# Antibody Fv design against a rhodanese domain protein

Target, a rhodanese domain protein from the Terrabacteria group: MKVIEYENYESYLGKLIDVQHPLDYEEFHDPRSKNIYADKLLLNPGLYLKKNETYYIMCRKGTLSRKVVRMLTFYGYDVVLVKNF

Starting Fv, heavy chain (HC) and light chain (LC), each numbered sequentially: VH: QVQLKQSGPGLVQPSQSLSITCTVSGFSLSSSKIHWVRQSPGKGLEWLGVILIEGTAKYNTPFTSRLSINKDNSKSQVFFKMNSLQSNDTAIYYCARLSRKPYGVIIYWGQGTLVTVSA VL: DILLTQSPVILSVSPGERVSFSCRASQSVSNELHWYQQRTNGSPRLLIKYINMLADGIPSRFSGSGSGTDFTLSINSVESEDIADYYCQQPYSLPYTFGAGTKLELK

The two are predicted to dock like this:
Amino acid sequence: MKVIEYENYESYLGKLIDVQHPLDYEEFHDPRSKNIYADKLLLNPGLYLKKNETYYIMCRKGTLSRKVVRMLTFYGYDVVLVKNF
Amino acid sequence: QVQLKQSGPGLVQPSQSLSITCTVSGFSLSSSKIHWVRQSPGKGLEWLGVILIEGTAKYNTPFTSRLSINKDNSKSQVFFKMNSLQSNDTAIYYCARLSRKPYGVIIYWGQGTLVTVSA
Amino acid sequence: DILLTQSPVILSVSPGERVSFSCRASQSVSNELHWYQQRTNGSPRLLIKYINMLADGIPSRFSGSGSGTDFTLSINSVESEDIADYYCQQPYSLPYTFGAGTKLELK
């Protein structure tokens, strides 16, 4: 599993995706992030992601984003867990 | 309170090295990265590089061959060293903490170090 | 490199007037366009983050807007303490870059 510290993330590395529920995202999020709820993303990742791009996956608590990174890695996507948000 | 305090040499001869120490307080250097920026009459504000929390650095491309940024977390110090200075390197050099927390985006600047490279 | 072009170079206004500062990016910076204020002999101070979010402690007379490559900083009623240089900055792509600045002065 690829991992980066939140403090080290910068937009030149790749796109930042916050996988929280939209209500939690509205309450508190990194403004650089795009919200794609984990359930939607995992249901049909090809609608949101390209296999030739690198994506940085986050959520506030870390448990949901860890699950998403494991699943998307298995599906052949280049994804990095952003931890310690 | 968060502070970044810079030391500096002031006057530097051409082709010599510049060393600046940025001493931080009010936060942990092990969990924050420190950026370096200079401001000159010719080029204005210019980003030079950053030292990441794990101690690796990234540099603006023109400086990769002559700039080195290191730190000592236990001393709360960041060390900026640039070699082969020329007159167009005359500038005020800053260290800065740029927060990445959404609601804690506060930027703390050092007081600046005026560096003059004699002609 | 992403070039940030600021205009005009100098703004001269009377106290209480509305003023706007322009910043154009040579390519998209997403929402990562920030504005700094620098008073004489001071360090740069963050005013606006992410196009339109006020930084902590910044008066509500400051606002930001824009999208794509065109961005604006506005002061809806200029005060004497606002005399400074104003810079836009992007940390979206390396190298991070700043505009050349706009000087605000009072008539």
């Amino acid at each position: 599993m690829k991992v980066i510290e939140y403090e080290n993330y910068e937009s030149y590395l790749g796109k930042l995706i916050d996988v929280q529920h939209p209500l939690d995202y509205e309450e508190f999020h990194d403004p650089r992030s795009k919200n794609i709820y984990a359930d939607k993303l995992l249901l049909n990742p090809g609608l949101y992601l390209k296999k030739n791009e690198t994506y940085y996956i986050m959520c506030r608590k870390g448990t949901l984003s860890r699950k998403v990174v494991r699943m998307l890695t298995f599906y052949g996507y280049d994804v990095v867990l952003v931890k310690n948000f | 309170q968060v502070q970044l305090k810079q030391s500096g040499p002031g006057l530097v001869q051409p082709s010599q090295s510049l060393s600046i120490t940025c001493t931080v307080s009010g936060f942990s250097l092990s969990s924050s990265k420190i950026h370096w920026v200079r401001q000159s009459p010719g080029k204005g504000l210019e980003w030079l590089g950053v030292i990441l929390i794990e101690g690796t650095a990234k540099y603006n491309t023109p400086f990769t061959s002559r700039l080195s940024i290191n730190k000592d977390n236990s001393k709360s110090q960041v060390f900026f060293k640039m070699n082969s200075l020329q007159s167009n390197d005359t500038a005020i050099y800053y260290c800065a903490r740029l927060s990445r927390k959404p609601y804690g985006v506060i930027i703390y600047w050092g007081q600046g170090t005026l560096v003059t490279v004699s002609a | 490199d992403i070039l940030l072009t600021q205009s005009p170079v100098i703004l001269s206004v009377s106290p209480g007037e509305r003023v706007s500062f322009s910043c154009r990016a040579s390519q998209s910076v997403s929402n990562e366009l920030h504005w700094y204020q620098q008073r004489t002999n001071g360090s740069p101070r963050l005013l606006i983050k992410y196009i339109n979010m006020l930084a902590d402690g910044i008066p509500s007379r400051f606002s930001g807007s824009g999208s794509g490559t065109d961005f604006t900083l506005s002061i809806n009623s200029v005060e004497s303490e606002d005399i400074a240089d104003y810079y836009c900055q992007q940390p979206y792509s390396l190298p991070y870059t700043f505009g050349a600045g706009t000087k605000l002065e009072l008539k």

All complexes were modelled, and all binding outcomes are predictions rather than measurements.

## Round 1

The changes were HC S to T at position 31 and E to D at 54, with LC I to V at 51 and Y to L at 96. Against the starting design, the predicted outcome was a large loss. HC E54 had hydrogen-bonded to target N8, and the others had made little or no contact. The variant could not be placed reliably, leaving the cause unknown.

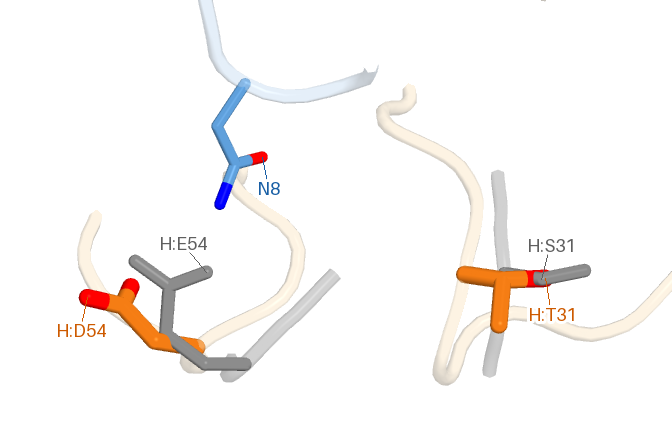
HC S to T at 31 and E to D at 54 near target N8, overlaid on the earlier pose, with old side chains gray, new ones orange and target residues blue. Throughout, dashed lines are the polar contacts of just the one model drawn; the text counts only contacts that most of the models share.

## Round 2

HC I to L at position 53, P to R at 102 and Y to L at 103 came with LC S to A at 93. Next to the starting design, this variant was predicted to bind better, and it became the working design.

HC L53 still lay against target E5 and E7 and added a backbone hydrogen bond to N8, while HC R100 formed one to E7. These bonds may have outweighed losing HC Y103's bond to the target E27 backbone and placing HC R102 near the positive target R60.

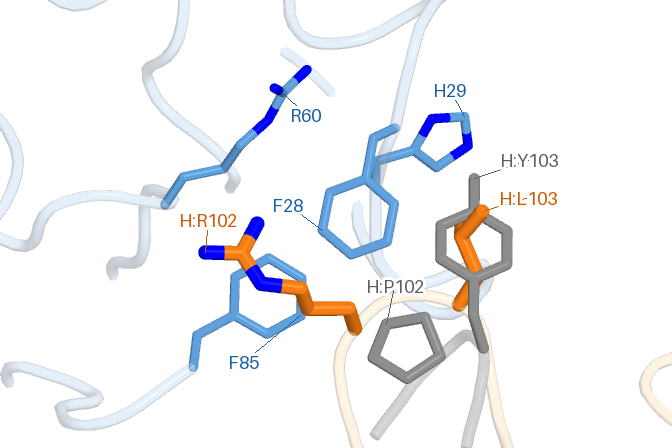
HC P to R at 102 and Y to L at 103 with target F28, H29, R60 and F85, the old binder overlaid on the new pose.

## Round 3

Once HC S to K at position 32, L to H at 53, L to P at 98 and R to M at 102 were introduced, the Fv became a tighter binder in the model. All were carried forward.

Unlike the serine, HC K32 reached the target, forming a salt bridge with E7. HC H53 hydrogen-bonded to target N8 as HC E54 let go of it, and HC M102 removed the charge near target R60. HC R100 lost a salt bridge to target E10 but bonded to the N84 backbone, while LC Y50 and Y96 gained hydrogen bonds to target R32 and E10. Better charge matching plausibly helped, though no change was isolated here.

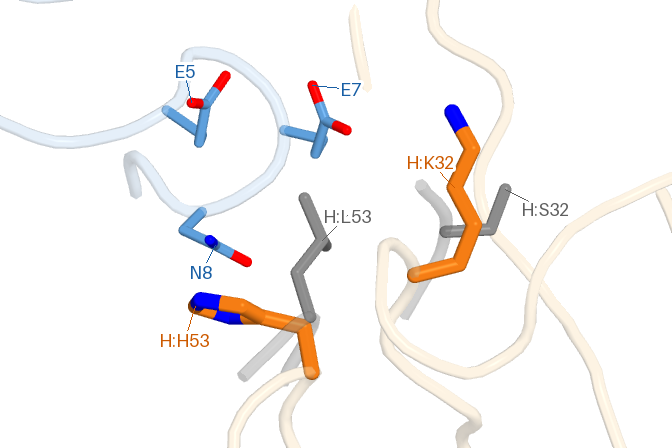
HC L to H at 53 and S to K at 32 with target E5, E7 and N8.

## Round 4

The computed outcome of HC K to H at position 58, R to Y at 100 and G to N at 104, with LC Y to W at 96, was a large loss of binding. HC Y100 kept contact with target Y6 but not the N84 bond, and LC W96, lacking a hydroxyl, lost the bond to target E10. A new bond from HC N104 to the target Y6 backbone apparently did not compensate.

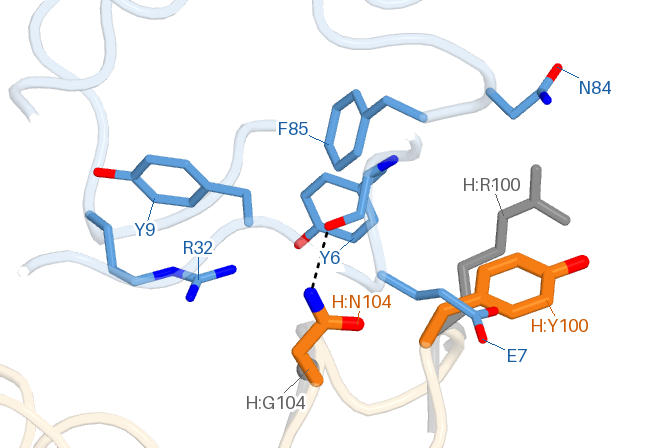
HC R to Y at 100 and G to N at 104 with target Y6, E7, R32 and N84.

## Round 5

For the variant with HC K to N at position 33, R to D at 100 and L to G at 103, plus LC N to T at 31, predicted affinity declined. HC N33 gave up the salt bridge to target E10, and HC D100 left Y6 and N84. HC G103 traded nonpolar contact with target P31 and F85 for a backbone bond to E7. LC T31 preserved the bond to the target P31 backbone, so the HC changes were likelier causes.

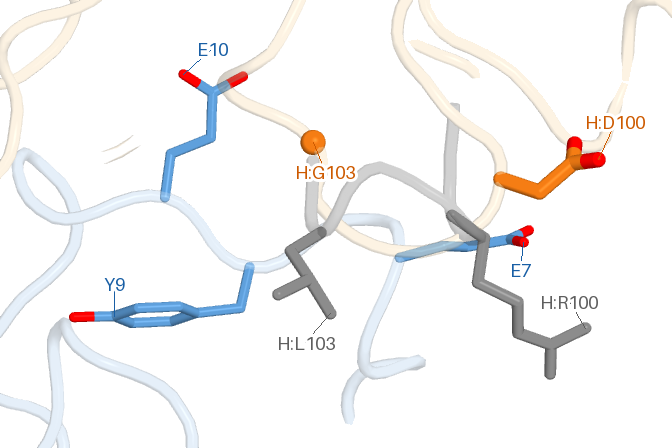
HC L to G at 103 and R to D at 100 with target E7, Y9 and E10, the old binder overlaid on the new pose.

## Round 6

In comparison to the working design, the Fv carrying HC H to T at position 53, K to Y at 58 and L to F at 103, with LC E to G at 32, showed a large predicted loss of affinity. Glycine could not supply the side-chain bond from LC E32 to target S11, but with no dependable binding geometry, the loss could not be traced.

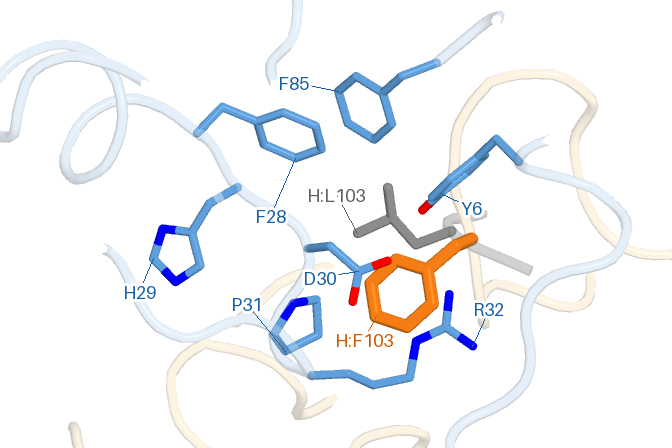
HC L to F at 103 with target F28, P31 and F85.

## Round 7

For HC K to Y at position 32, H to E at 53 and L to G at 103, with LC Y to L at 96, the modelled outcome was a steep loss against the working design. The Fv adopted a different pose, without the HC K32 salt bridge to target E7 or the hydrogen bonds from HC H53 to N8 and LC Y96 to E10. Removing a base and adding an acid probably suited this acidic stretch poorly.

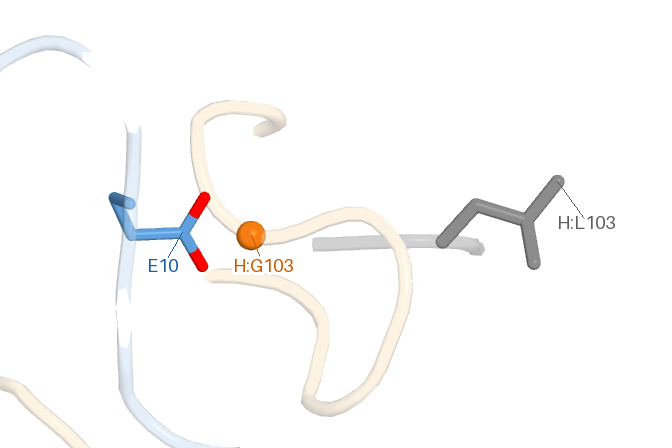
HC L to G at 103 with target E10, the old binder overlaid on the new pose.

## Round 8

Next to the working design, the variant with only HC M to R at position 102 was predicted to bind worse. Methionine had made no lasting contact, whereas arginine touched target F28 and F85 and bonded through its backbone to Y6. However, it sat near target R60, and HC R100 approached target R32. The bonds from HC R100 to target N84 and LC Y96 to E10 disappeared. Repulsion and rearrangement seemingly outweighed the added contacts.

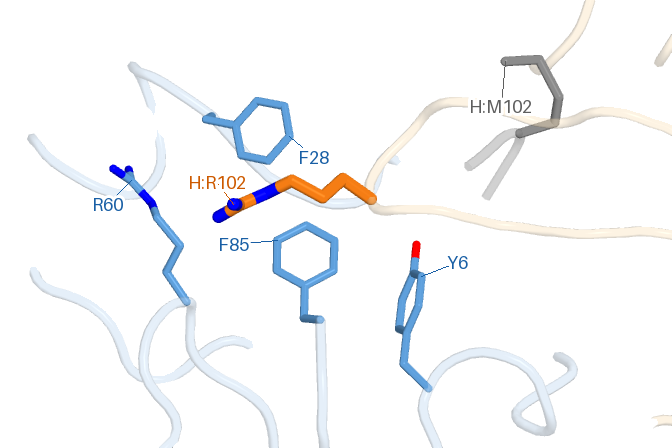
HC M to R at 102 with target Y6, F28, R60 and F85, the old binder overlaid on the new pose.

## Round 9

With HC L to G at position 103 introduced alone, the Fv became a much weaker binder in the prediction. Leucine had rested against target P31 and F85. Glycine offered only a backbone bond to target R32, and HC R100 lost its N84 bond. The nonpolar side chain probably both covered this patch and steadied the CDR-H3 loop.

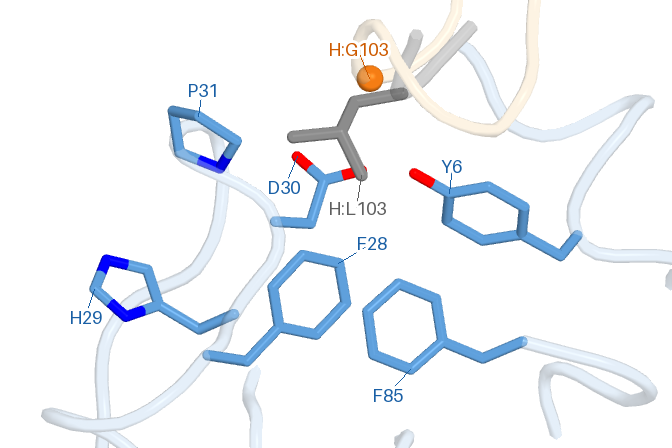
HC L to G at 103 with target F28, P31 and F85.

## Round 10

The predicted outcome of HC H to F at position 53, K to N at 58 and G to T at 104, with LC N to L at 31, was a severe loss of binding. The nonpolar replacements could not reproduce the side-chain bonds from HC H53 to target N8 and LC N31 to the target P31 backbone. No trustworthy pose emerged to confirm that explanation.

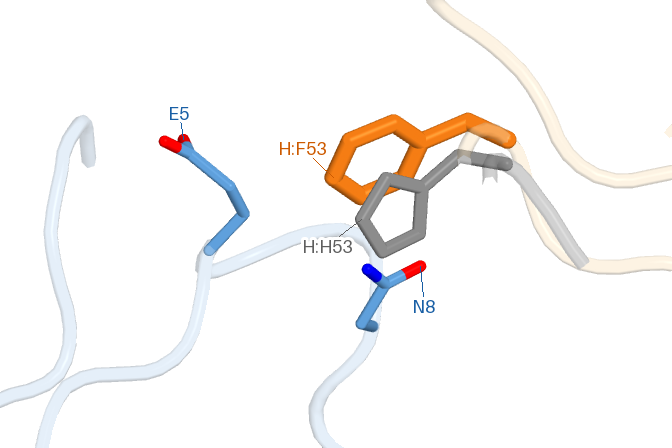
HC H to F at 53 with target E5 and N8.

## Round 11

For the variant combining HC R to K at position 100 with LC E to L at 32, Y to G at 50 and L to I at 94, computed affinity fell sharply. The pose shifted, and HC K100, though still positive, left target Y6 and N84 for E7. The LC lost its hydrogen bonds to target S11, P31 and R32, and LC I94 only grazed target Y12. Much of the LC's hold had gone, which may explain the drop.

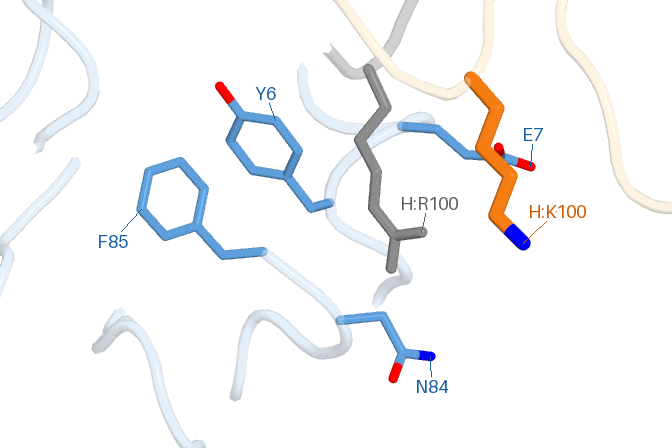
HC R to K at 100 with target Y6, E7, N84 and F85.

## Round 12

Compared with the working design, the Fv carrying HC K to H at position 58 and L to Y at 103, with LC Y to M at 92 and Y to T at 96, showed a predicted loss of affinity. HC Y103 lay along target F28, D30 and P31, so that loop stayed covered. The cost more plausibly came from LC M92 loosening contact with target S11 and the short LC T96 losing the E10 bond.

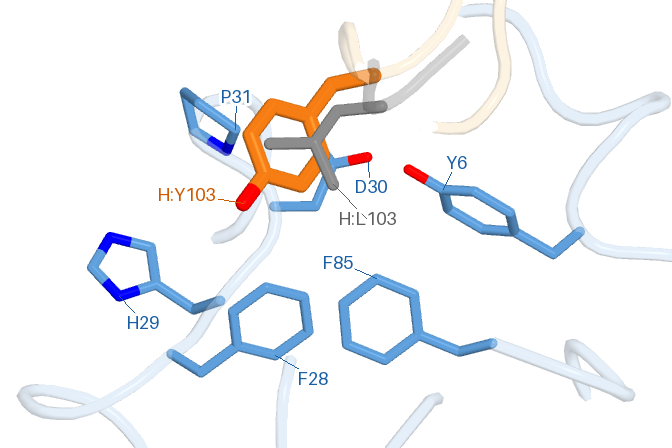
HC L to Y at 103 with target F28, D30, P31 and F85.

## Round 13

The modelled outcome for HC R to W at position 100, L to Y at 103 and G to D at 104, with LC Y to I at 92, was a large loss relative to the working design. HC Y103 again spread over the target's F28 to P31 loop. HC W100, however, left target Y6 and N84 for R32, HC D104 found no partner, and HC H53 lost its N8 bond. LC I92 merely brushed target S11. Broader loop contact apparently could not offset these losses.

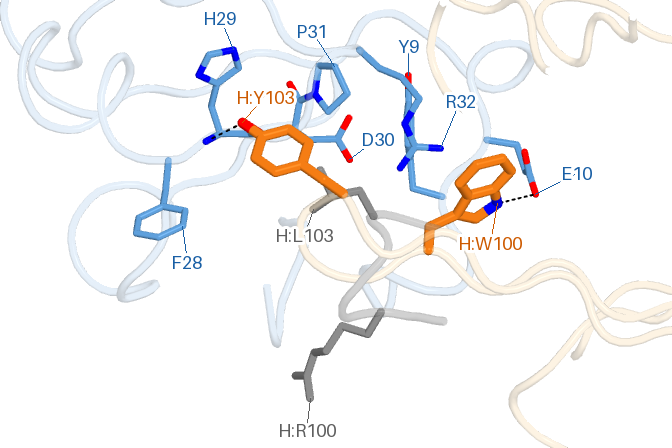
HC L to Y at 103 and R to W at 100 with target F28, H29, D30, P31 and R32.

## Round 14

Next to the working design, the variant with HC K to H at position 32, K to T at 33, K to M at 58 and R to E at 100 was predicted to bind far worse. It yielded no credible pose. Removing so much positive charge, including the lysines paired with target E7 and E10, was a likely cause.

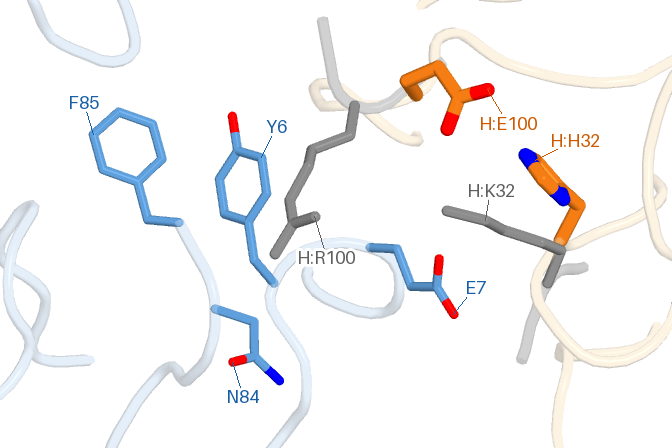
HC R to E at 100 and K to H at 32 with target Y6, E7, N84 and F85.

## Round 15

Once HC S to R at position 31 and R to T at 100 were introduced with LC N to V at 31 and Y to L at 50, the Fv became a weaker binder in the model. HC R31 formed a salt bridge with target E7, but the pose shifted and HC L103 left target P31. HC T100, LC V31 and LC L50 lost their predecessors' hydrogen bonds to target N84, P31 and R32, respectively, which probably cost more than the bridge gave.

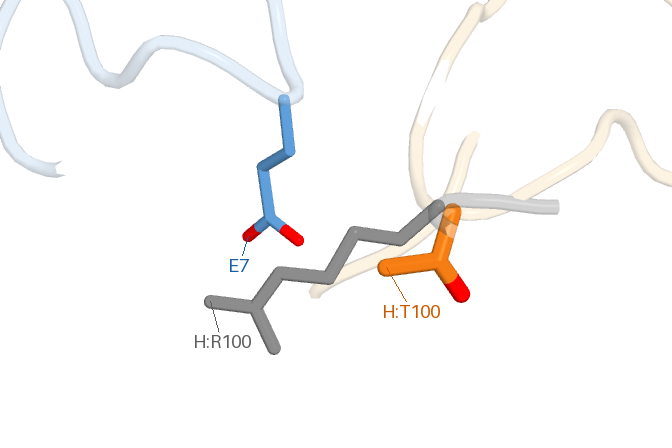
HC R to T at 100 with target E7, the old binder overlaid on the new pose.

## Round 16

The predicted outcome of LC E to D at position 32 was a gain in binding, and the change was kept. Like glutamate, aspartate hydrogen-bonded to target S11 and lay against target R32. The contacts therefore did not explain the gain, though a shorter acid may lose less flexibility on binding.

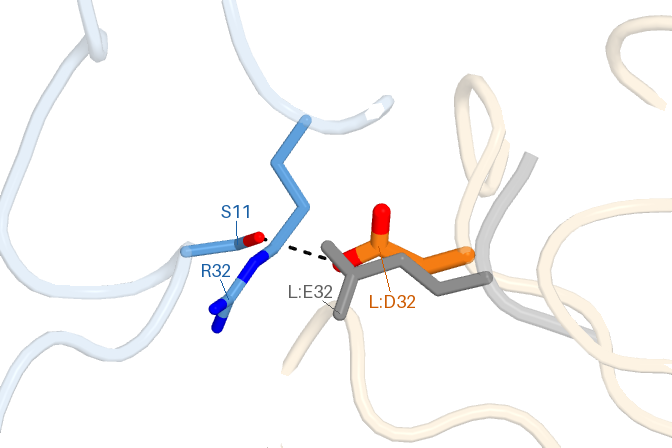
LC E to D at 32 with target S11 and R32.

## Final design

The best design combined rounds 2, 3 and 16: VH: QVQLKQSGPGLVQPSQSLSITCTVSGFSLSSKKIHWVRQSPGKGLEWLGVILHEGTAKYNTPFTSRLSINKDNSKSQVFFKMNSLQSNDTAIYYCARPSRKMLGVIIYWGQGTLVTVSA VL: DILLTQSPVILSVSPGERVSFSCRASQSVSNDLHWYQQRTNGSPRLLIKYINMLADGIPSRFSGSGSGTDFTLSINSVESEDIADYYCQQPYALPYTFGAGTKLELK

It was predicted to bind far better than the start, with a confidently modelled interface.

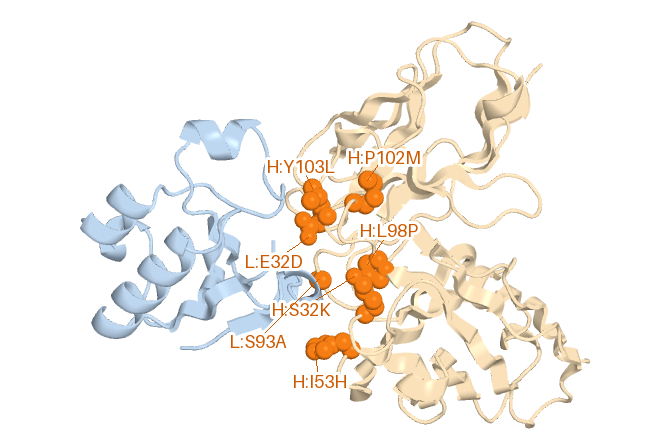
The final complex, with the target pale blue, the binder pale orange and side chains that differ from the start as orange spheres.

## What the predictions favored

The target's acidic stretch favored lysines at HC 32 and 33 for E7 and E10, with hydrogen bonds from HC H53 to target N8 and LC Y96 to E10. HC R100 linked target Y6, E7 and the N84 backbone. Every variant replacing it fared worse, although always alongside other changes.

Target P31 and R32 were held by nonpolar contact from HC L103 and LC M53, hydrogen bonds from LC N31 and Y50, and the acid at LC 32. LC D32 and Y92 met target S11, while LC L94 and HC K58 covered Y12.

Single changes gave the firmest guidance: the predictions favored aspartate over glutamate at LC 32, leucine over glycine at HC 103, and methionine over arginine at HC 102. More tentatively, they argued against placing positive charge near target R60, removing it opposite E7 and E10, or trading established hydrogen bonds for extra bulk.